The target is Phage tail fibre protein N-terminal domain-containing protein, from bacteria.

Target sequence: MSKSIVTTIGIRKMLEARAGIAPLPCITGFAFGDGAVSDGIIRMPDPDEPYLRNELYRQKIDGFQIMSDTCIRYTCTLAKGTLKGIQINEMALYDADGDLVAIKSFMDKGKDEDIEMAFEIDDIFYKEGSVDG

Starting nanobody, numbered sequentially along the chain: EVQLVESGGGLVQAGGSLRLSCAASGFTFSDSPMYWYRQAPGKQRVVVASITKTGFTYYSNSVKGRFTISRDNAKNTVYLQMNSLKPEDTAVYYCARKNYSEGPGERHWGQGTQVTVSS

Predicted structure:
């Protein structure tokens, strides 16, 4: 089971770019942490609190894949030895400003020192969004 | 070289206020989001507030409504106004710049300023 949100920072940057206030920074990497699970319960990320609960590590994306007109998949592979012994349970996309634009929380995934682990976040826009008028 | 120098900490009674300042140099301040973290005794360093390069502010739930982050790009300074202080707010407060390459998530930190809230 996982819980995910788009952050208010991420939404605001998209609106600012569309309004011509500032350019939209590109997605740059993943942030990882182990603070999202307490007493066996996944804490829901808060879009207005755009931080991991205990951020431990950042790494640039491996790349991305266009999955559809409204979905891009970003991937990040943690090498052997990286975050060894850590129960990873939260991750986020960060942009070129270093701001977290999407956060995903999930049940503990133990990082073994002898394995690499690949992670994915899909950046999805739903066609049923709201536009007044 | 990046430098971040915090000031304004001290001893204050519960319910009181303090204003922290962080003077920054060694990078293009106006292009960088800025952060305040705190570290209570025996605890990990955690974020309490951040401000984007365009001036929008975000807070942890523990300080929403009580703390206000602001920046002055002309002075390369970020501030944290702390109101309605509680003993739980006792910590070393660090100004931080988010800018690190890949790795263990270290950021540029100041030396920190102690805030002590007495009951």
């Amino acid at each position: 089971m996982s819980k995910s949100i788009v952050t208010t920072i991420g939404i605001r940057k998209m609106l600012e770019a569309r309004a011509g206030i500032a350019p939209l920074p590109c997605i740059t990497g993943f942030a990882f942490g182990d603070g999202a699970v307490s007493d066996g319960i996944i804490r829901m990320p808060d879009p207005d609190e755009p931080y991991l609960r205990n951020e431990l590590y950042r790494q640039k994306i491996d790349g991305f894949q266009i999955m559809s007109d409204t979905c891009i998949r970003y991937t990040c592979t943690l090498a052997k030895g990286t975050l060894k012994g850590i129960q990873i349970n939260e991750m986020a996309l960060y942009d070129a400003d270093g701001d977290l634009v999407a956060i995903k929380s999930f049940m503990d995934k133990g990082k073994d020192e002898d394995i690499e682990m690949a992670f994915e976040i899909d950046d999805i826009f739903y066609k049923e969004g709201s536009v007044d008028g | 070289e990046v430098q971040l120098v915090e000031s304004g900490g001290g001893l204050v009674q519960a319910g009181g206020s303090l204003r922290l300042s962080c003077a920054a140099s060694g990078f293009t301040f106006s292009d960088s989001p800025m952060y305040w973290y705190r570290q209570a005794p025996g605890k990990q360093r955690v974020v309490v507030a951040s401000i984007t390069k365009t001036g929008f502010t975000y807070y942890s739930n523990s300080v929403k409504g009580r703390f206000t982050i602001s920046r002055d790009n002309a002075k390369n300074t970020v501030y944290l106004q702390m109101n309605s202080l509680k003993p739980e707010d006792t910590a070393v407060y660090y100004c931080a710049r988010k800018n690190y390459s890949e790795g263990p998530g270290e950021r540029h930190w100041g030396q920190g300023t102690q805030v002590t809230v007495s009951s």

All structures and binding effects described here are computed, not measured.

## Trial 1: F56Y and Y100L

The binder's F56, in CDR2, rests against R12 and E16 on a target helix, while its Y100, in CDR3, lies against target R58. What happens with F56Y and Y100L?

Predicted binding is stronger, and this variant becomes the parent sequence, the basis for further mutations. The binder shifts so that Y56 meets target I9 and L100 meets target G98. Binder Y58 gains contacts with target E49 and Y51, while binder S50 lets go of Y51. The new seating may explain the gain, but neither mutation can be credited alone.

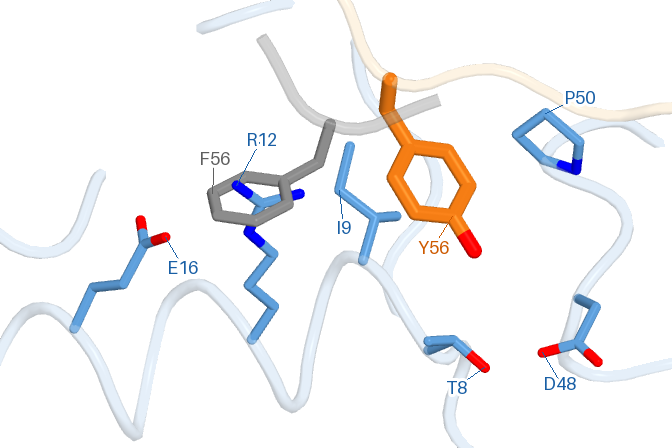
F56Y near target I9, R12 and E16, with the old side chain gray, the new one orange and target residues blue. Each close-up shows one of several predicted models, with close polar atoms joined by dashes; a bond that most other predictions lack is treated as absent in the text.

## Trial 2: Y56L

Binder Y56 now touches target I9. How does leucine, another hydrophobic partner for an isoleucine, compare?

Y56L is expected to hurt badly, and the parent sequence stays. The binder can no longer be placed reliably on the target. Hydrophobicity alone seems insufficient here, perhaps because leucine lacks the reach and flat face of an aromatic ring.

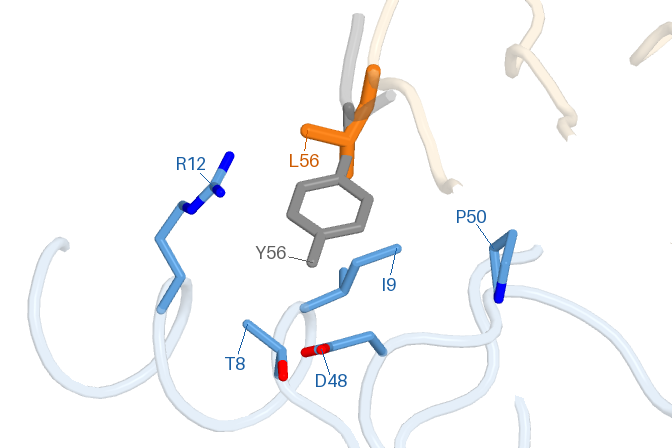
Y56L among target T8, I9, R12, D48 and P50.

## Trial 3: Y56R and P104F

Binder Y56 contacts target I9, and P104 in CDR3 leans on target Y57. What do Y56R and P104F do together?

The variant is predicted to bind far more weakly and is dropped. No dependable complex emerges. Arginine might be repelled by the nearby target R12 and K13, and replacing proline could also change the shape of CDR3.

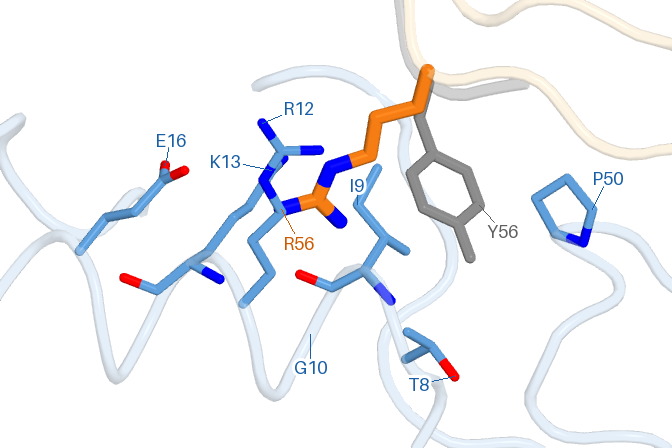
Y56R overlaid on the parent's pose, near target I9, R12, K13 and E16.

## Trial 4: K53R and L100F

In CDR2, K53 lies against target D97, and in CDR3, L100 touches the adjacent target G98. What is the effect of enlarging both with K53R and L100F?

The pair is computed to be unfavorable and is not kept. R53 forms a salt bridge with target D97, and F100 reaches target E55 and R58. Binder S50 takes over from Y58 at target Y51, while CDR3 loses K98's contact with target E55 and E102's salt bridge with target K60. These losses may outweigh the gains.

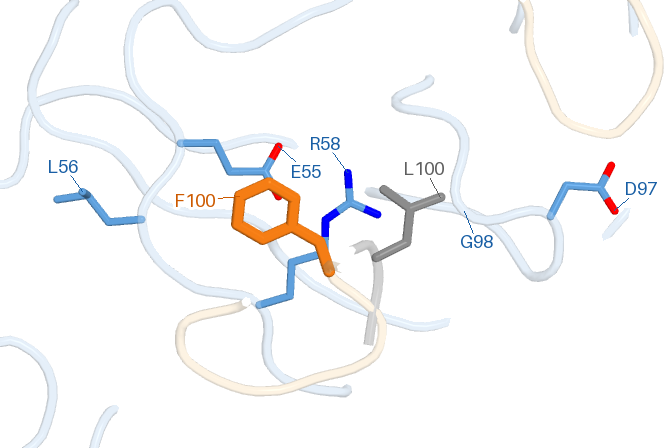
L100F with target E55, L56, R58, D97 and G98.

## Trial 5: L100F and G103Y

Binder L100 touches target G98, and binder G103 makes a backbone-to-backbone hydrogen bond with R58 in a target strand. How does the design respond to L100F and G103Y?

Predicted binding is weaker, so the parent sequence is unchanged. F100 lies along target E55 to Y57 and takes over the backbone bond to R58, while Y103 meets target Y57 and L83. Binder E102 loses its hold on target Q59 and K60. The two rings appear to rearrange CDR3 at a net cost.

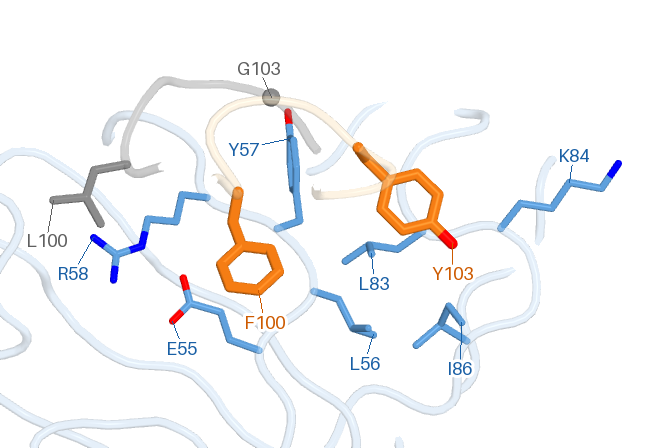
L100F and G103Y near target E55 to R58 and L83, with the old binder overlaid on the new pose.

## Trial 6: Y56H and S101P

Binder Y56 sits against target I9, whereas S101 in CDR3 only grazes target R58. What follows from Y56H and S101P?

These mutations are expected to hurt severely and are discarded. With the binder's placement uncertain, contacts offer no explanation. Histidine's smaller, more polar ring may suit I9 poorly, or proline may bend CDR3 away from the target strand.

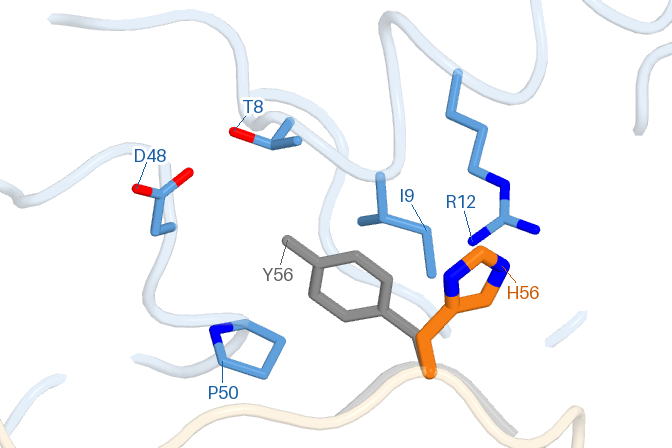
Y56H overlaid on the parent's pose, near target T8, I9, R12 and P50.

## Trial 7: G105A

The backbone of G105, in CDR3, hydrogen-bonds to the backbone of target L56. What does adding a methyl group through G105A do?

The variant is predicted to bind more tightly and becomes the parent sequence. A105 keeps the backbone bond and also nestles against target L56. This added packing, perhaps with a less flexible loop, probably outweighs the loss of binder V47's contact with target Y51 and binder E102's salt bridge with target K60.

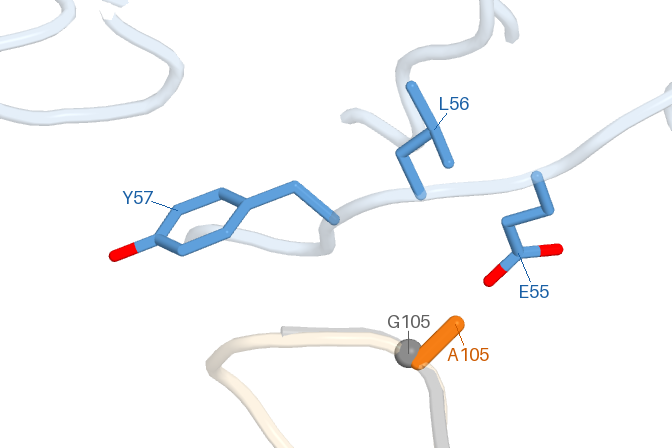
G105A beside target E55, L56 and Y57.

## Trial 8: Y58L and G103S

Y58 in CDR2 covers the target loop from D48 to Y51 and hydrogen-bonds to E49. Binder G103 pairs with the backbone of target R58. How do Y58L and G103S fare?

They are computed to be strongly unfavorable and are left behind. The modelled binder finds no clear position. Leucine cannot supply tyrosine's broad face or hydroxyl, and serine may disfavor a backbone shape open to glycine. Either could be responsible.

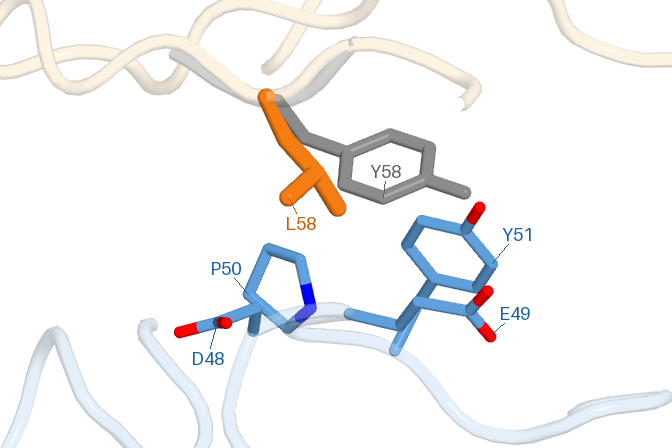
Y58L overlaid on the parent's pose, beside target D48 to Y51.

## Trial 9: Y56N

In the current parent sequence, binder Y56 contacts target I9, R12 and K13 and hydrogen-bonds to E16. What happens when Y56N puts a small polar amide there?

Predicted binding is much weaker, so tyrosine stays. N56 still touches target I9 and forms a hydrogen bond with R12, but no longer reaches K13 or E16. A new hydrogen bond apparently cannot replace a large ring lying across the helix.

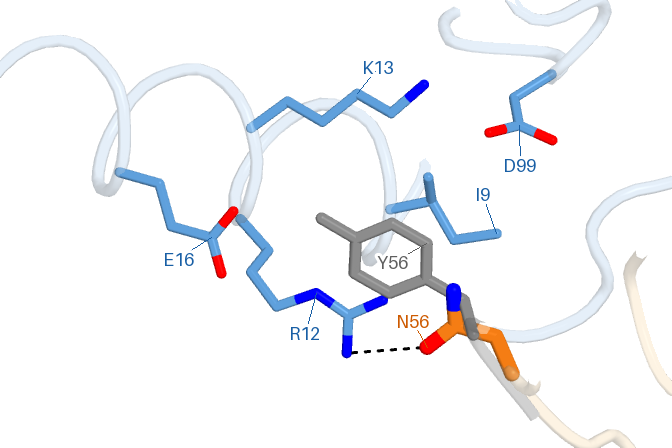
Y56N with target I9, R12, K13 and E16.

## Trial 10: Y56D and L100E

Binder Y56 spans target I9, R12, K13 and E16, and binder L100 touches target G98. What comes of making both acidic with Y56D and L100E?

The pair is expected to hurt greatly and is not carried forward. No trustworthy arrangement is predicted. Besides removing the ring, the mutations may place negative charges too near acidic target residues such as E16, D97 and D99.

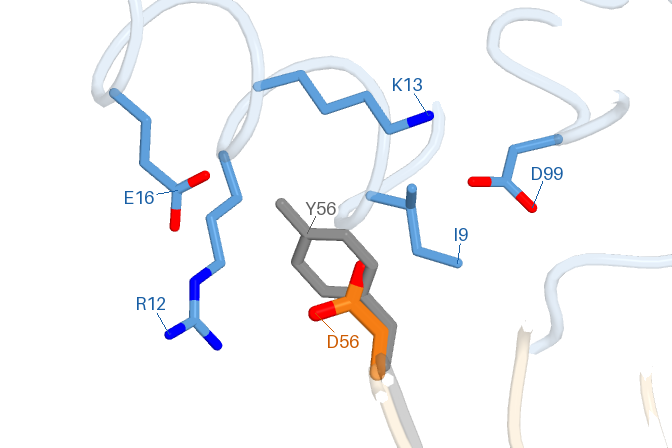
Y56D overlaid on the parent's pose, near target I9, R12, K13, E16 and D99.

## Trial 11: Y58S, G103T and R107G

Binder Y58 lies across target D48 to Y51, while binder G103 and R107 hydrogen-bond to the backbones of target R58 and E55, respectively. What is the result of Y58S, G103T and R107G?

This variant is predicted to bind far more weakly, and the parent sequence stands. Its position on the target is unresolved. Two large contacting side chains disappear and a branched one replaces glycine, so several anchors may fail at once.

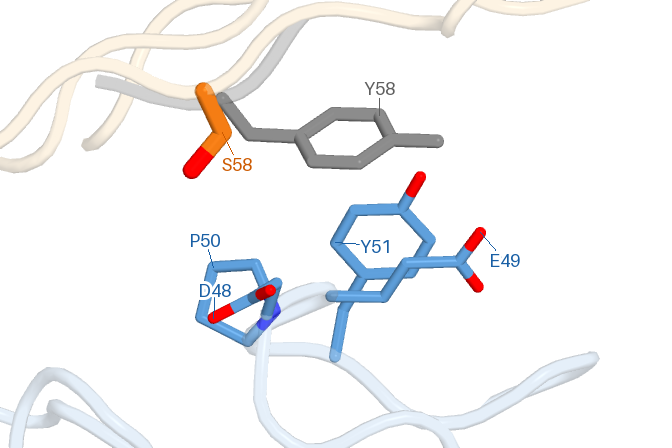
Y58S overlaid on the parent's pose, beside target D48 to Y51.

## Trial 12: K98Q, L100I and P104E

Within CDR3, K98 brushes target E55, L100 touches target G98, and P104 leans on target Y57. How do K98Q, L100I and P104E change things?

Together they are computed to be favorable, and all three enter the parent sequence. Q98 rests against target E55 and hydrogen-bonds to it, I100 contacts target R58, and E104 stays on target Y57. Binder V47, Y56 and A105 gain packing against target Y51, E16 and E55, respectively. A closer overall fit seems likely, though each mutation's share is unknown.

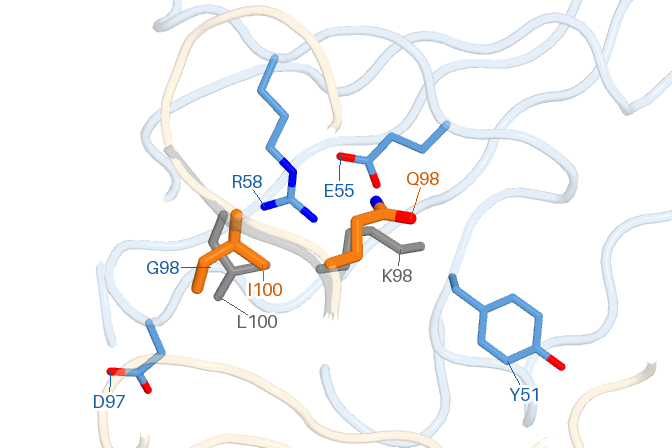
L100I and K98Q with target Y51, E55, R58, D97 and G98.

## Trial 13: S101D and G103A

Binder S101 makes glancing contact with target R58, whose backbone bonds to binder G103. What do S101D and G103A do beside this arginine?

Predicted binding is far weaker, and neither mutation is kept. No reliable binding mode appears, although aspartate could in principle pair with arginine. Position 103 may need glycine's small size or backbone freedom, but S101D could also be at fault.

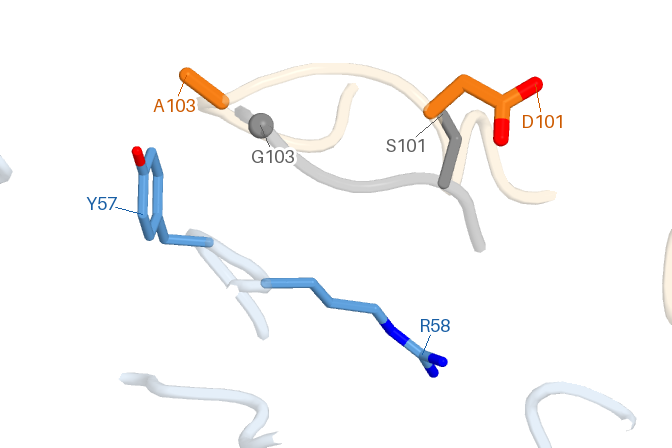
G103A and S101D overlaid on the parent's pose, beside target Y57 and R58.

## Trial 14: K53H and T54K

In CDR2, K53 contacts target D97, and T54 lightly touches target D97 and D99. What happens when K53H and T54K move the lysine along by one position?

The change is expected to hurt, so the parent sequence remains. Both new residues contact target D97, and K54 forms a salt bridge with it. These seemingly suitable contacts do not explain the result.

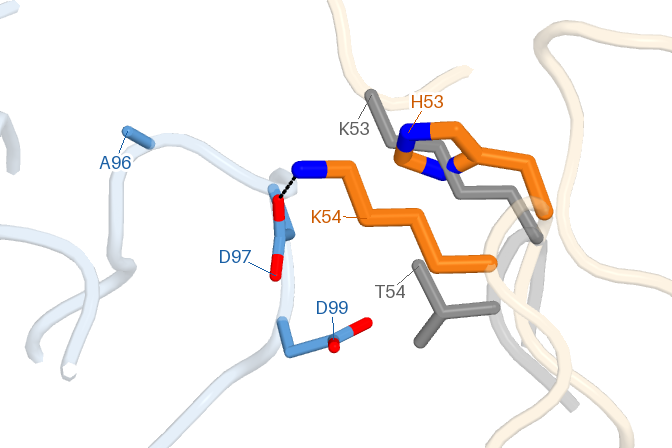
K53H and T54K beside target A96, D97 and D99.

## Trial 15: I100H and E102Y

Binder I100 rests on target R58. Binder E102 lies along target Q59 and K60 and hydrogen-bonds to the K60 backbone. How do I100H and E102Y compare?

They are computed to be highly unfavorable and are rejected. H100 hydrogen-bonds to target E55 and R58, and Y102 touches target K60 and Y94, but the bond to the K60 backbone is gone. Binder Y56 also loses packing against target K13 and E16, as does binder A105 against target E55. The new contacts may come at the expense of the wider fit.

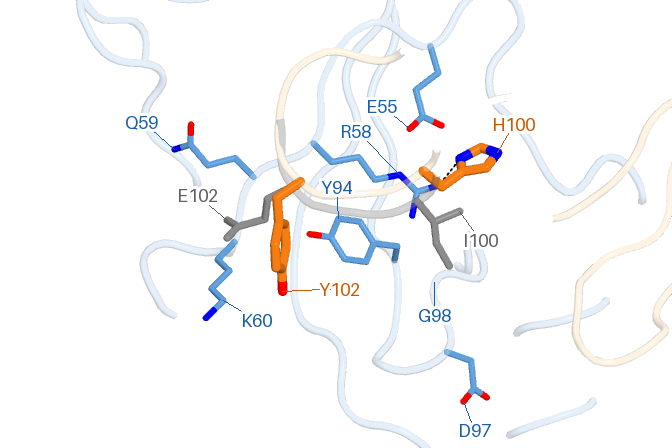
E102Y and I100H with target E55, R58, Q59, K60 and Y94.

## Trial 16: R107N

R107 in CDR3 hydrogen-bonds to target N54 and the backbone of target E55. What is the effect of R107N, which offers a shorter, neutral hydrogen-bond donor?

The variant is predicted to bind much more weakly, and arginine is retained. N107 makes no consistent contact with the target, probably because it is too short. Binder A105 loses target E55, and binder Y58 gains target I9 but loses E49 and Y51, suggesting that R107 helps seat the whole binder.

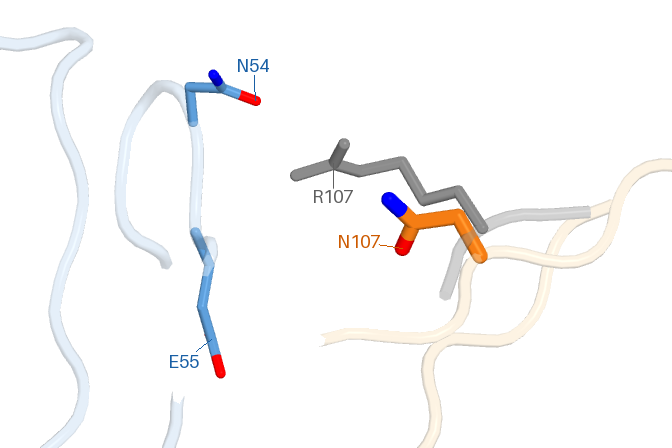
R107N beside target N54 and E55.

## What this target wants from a binder

The best design in the series comes from trial 12. It carries F56Y, K98Q, Y100I, P104E and G105A relative to the start, and is predicted to bind far more tightly, with a confidently modelled interface.

Final sequence: EVQLVESGGGLVQAGGSLRLSCAASGFTFSDSPMYWYRQAPGKQRVVVASITKTGYTYYSNSVKGRFTISRDNAKNTVYLQMNSLKPEDTAVYYCARQNISEGEAERHWGQGTQVTVSS

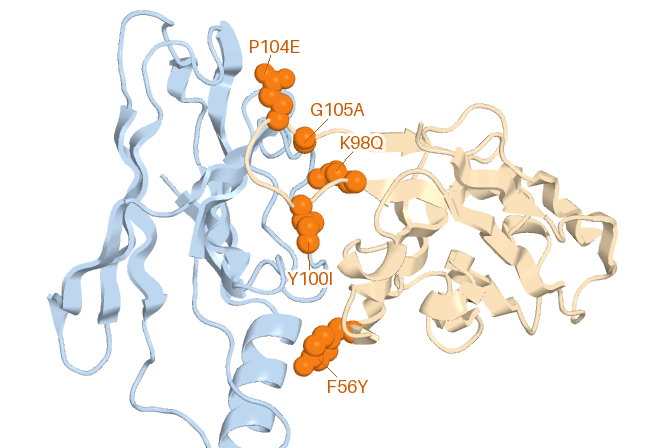
The final complex, with the target pale blue, the binder pale orange and side chains that differ from the start as orange spheres.

In CDR2, the predictions favor two tyrosines. Y56 lies across the target helix at I9, R12 and K13 and hydrogen-bonds to E16, while Y58 covers the target loop from D48 to Y51. The evidence is firmest at 56, where leucine or asparagine alone is expected to hurt badly. Binder V47, T52 and K53 add contacts with target Y51, D99 and D97, respectively.

In CDR3, they favor a loop that follows target N54 to K60 closely. Small residues make the backbone bonds: glycine at 103, and alanine in preference to glycine at 105. Long polar side chains hold the ends, with R107 at target N54 and E55, and E102 at target K60. Glutamine at 98, an aliphatic residue at 100 and glutamate at 104 also fit. Those three choices, like the preferences at 58, 102 and 103, rest only on combined mutations.

The predictions argue against removing either CDR2 ring, shortening R107, or using combinations that replace G103 or put a ring at 100. They also caution against trusting a new salt bridge or hydrogen bond on its own, since several variants gain one and are still predicted to bind more weakly.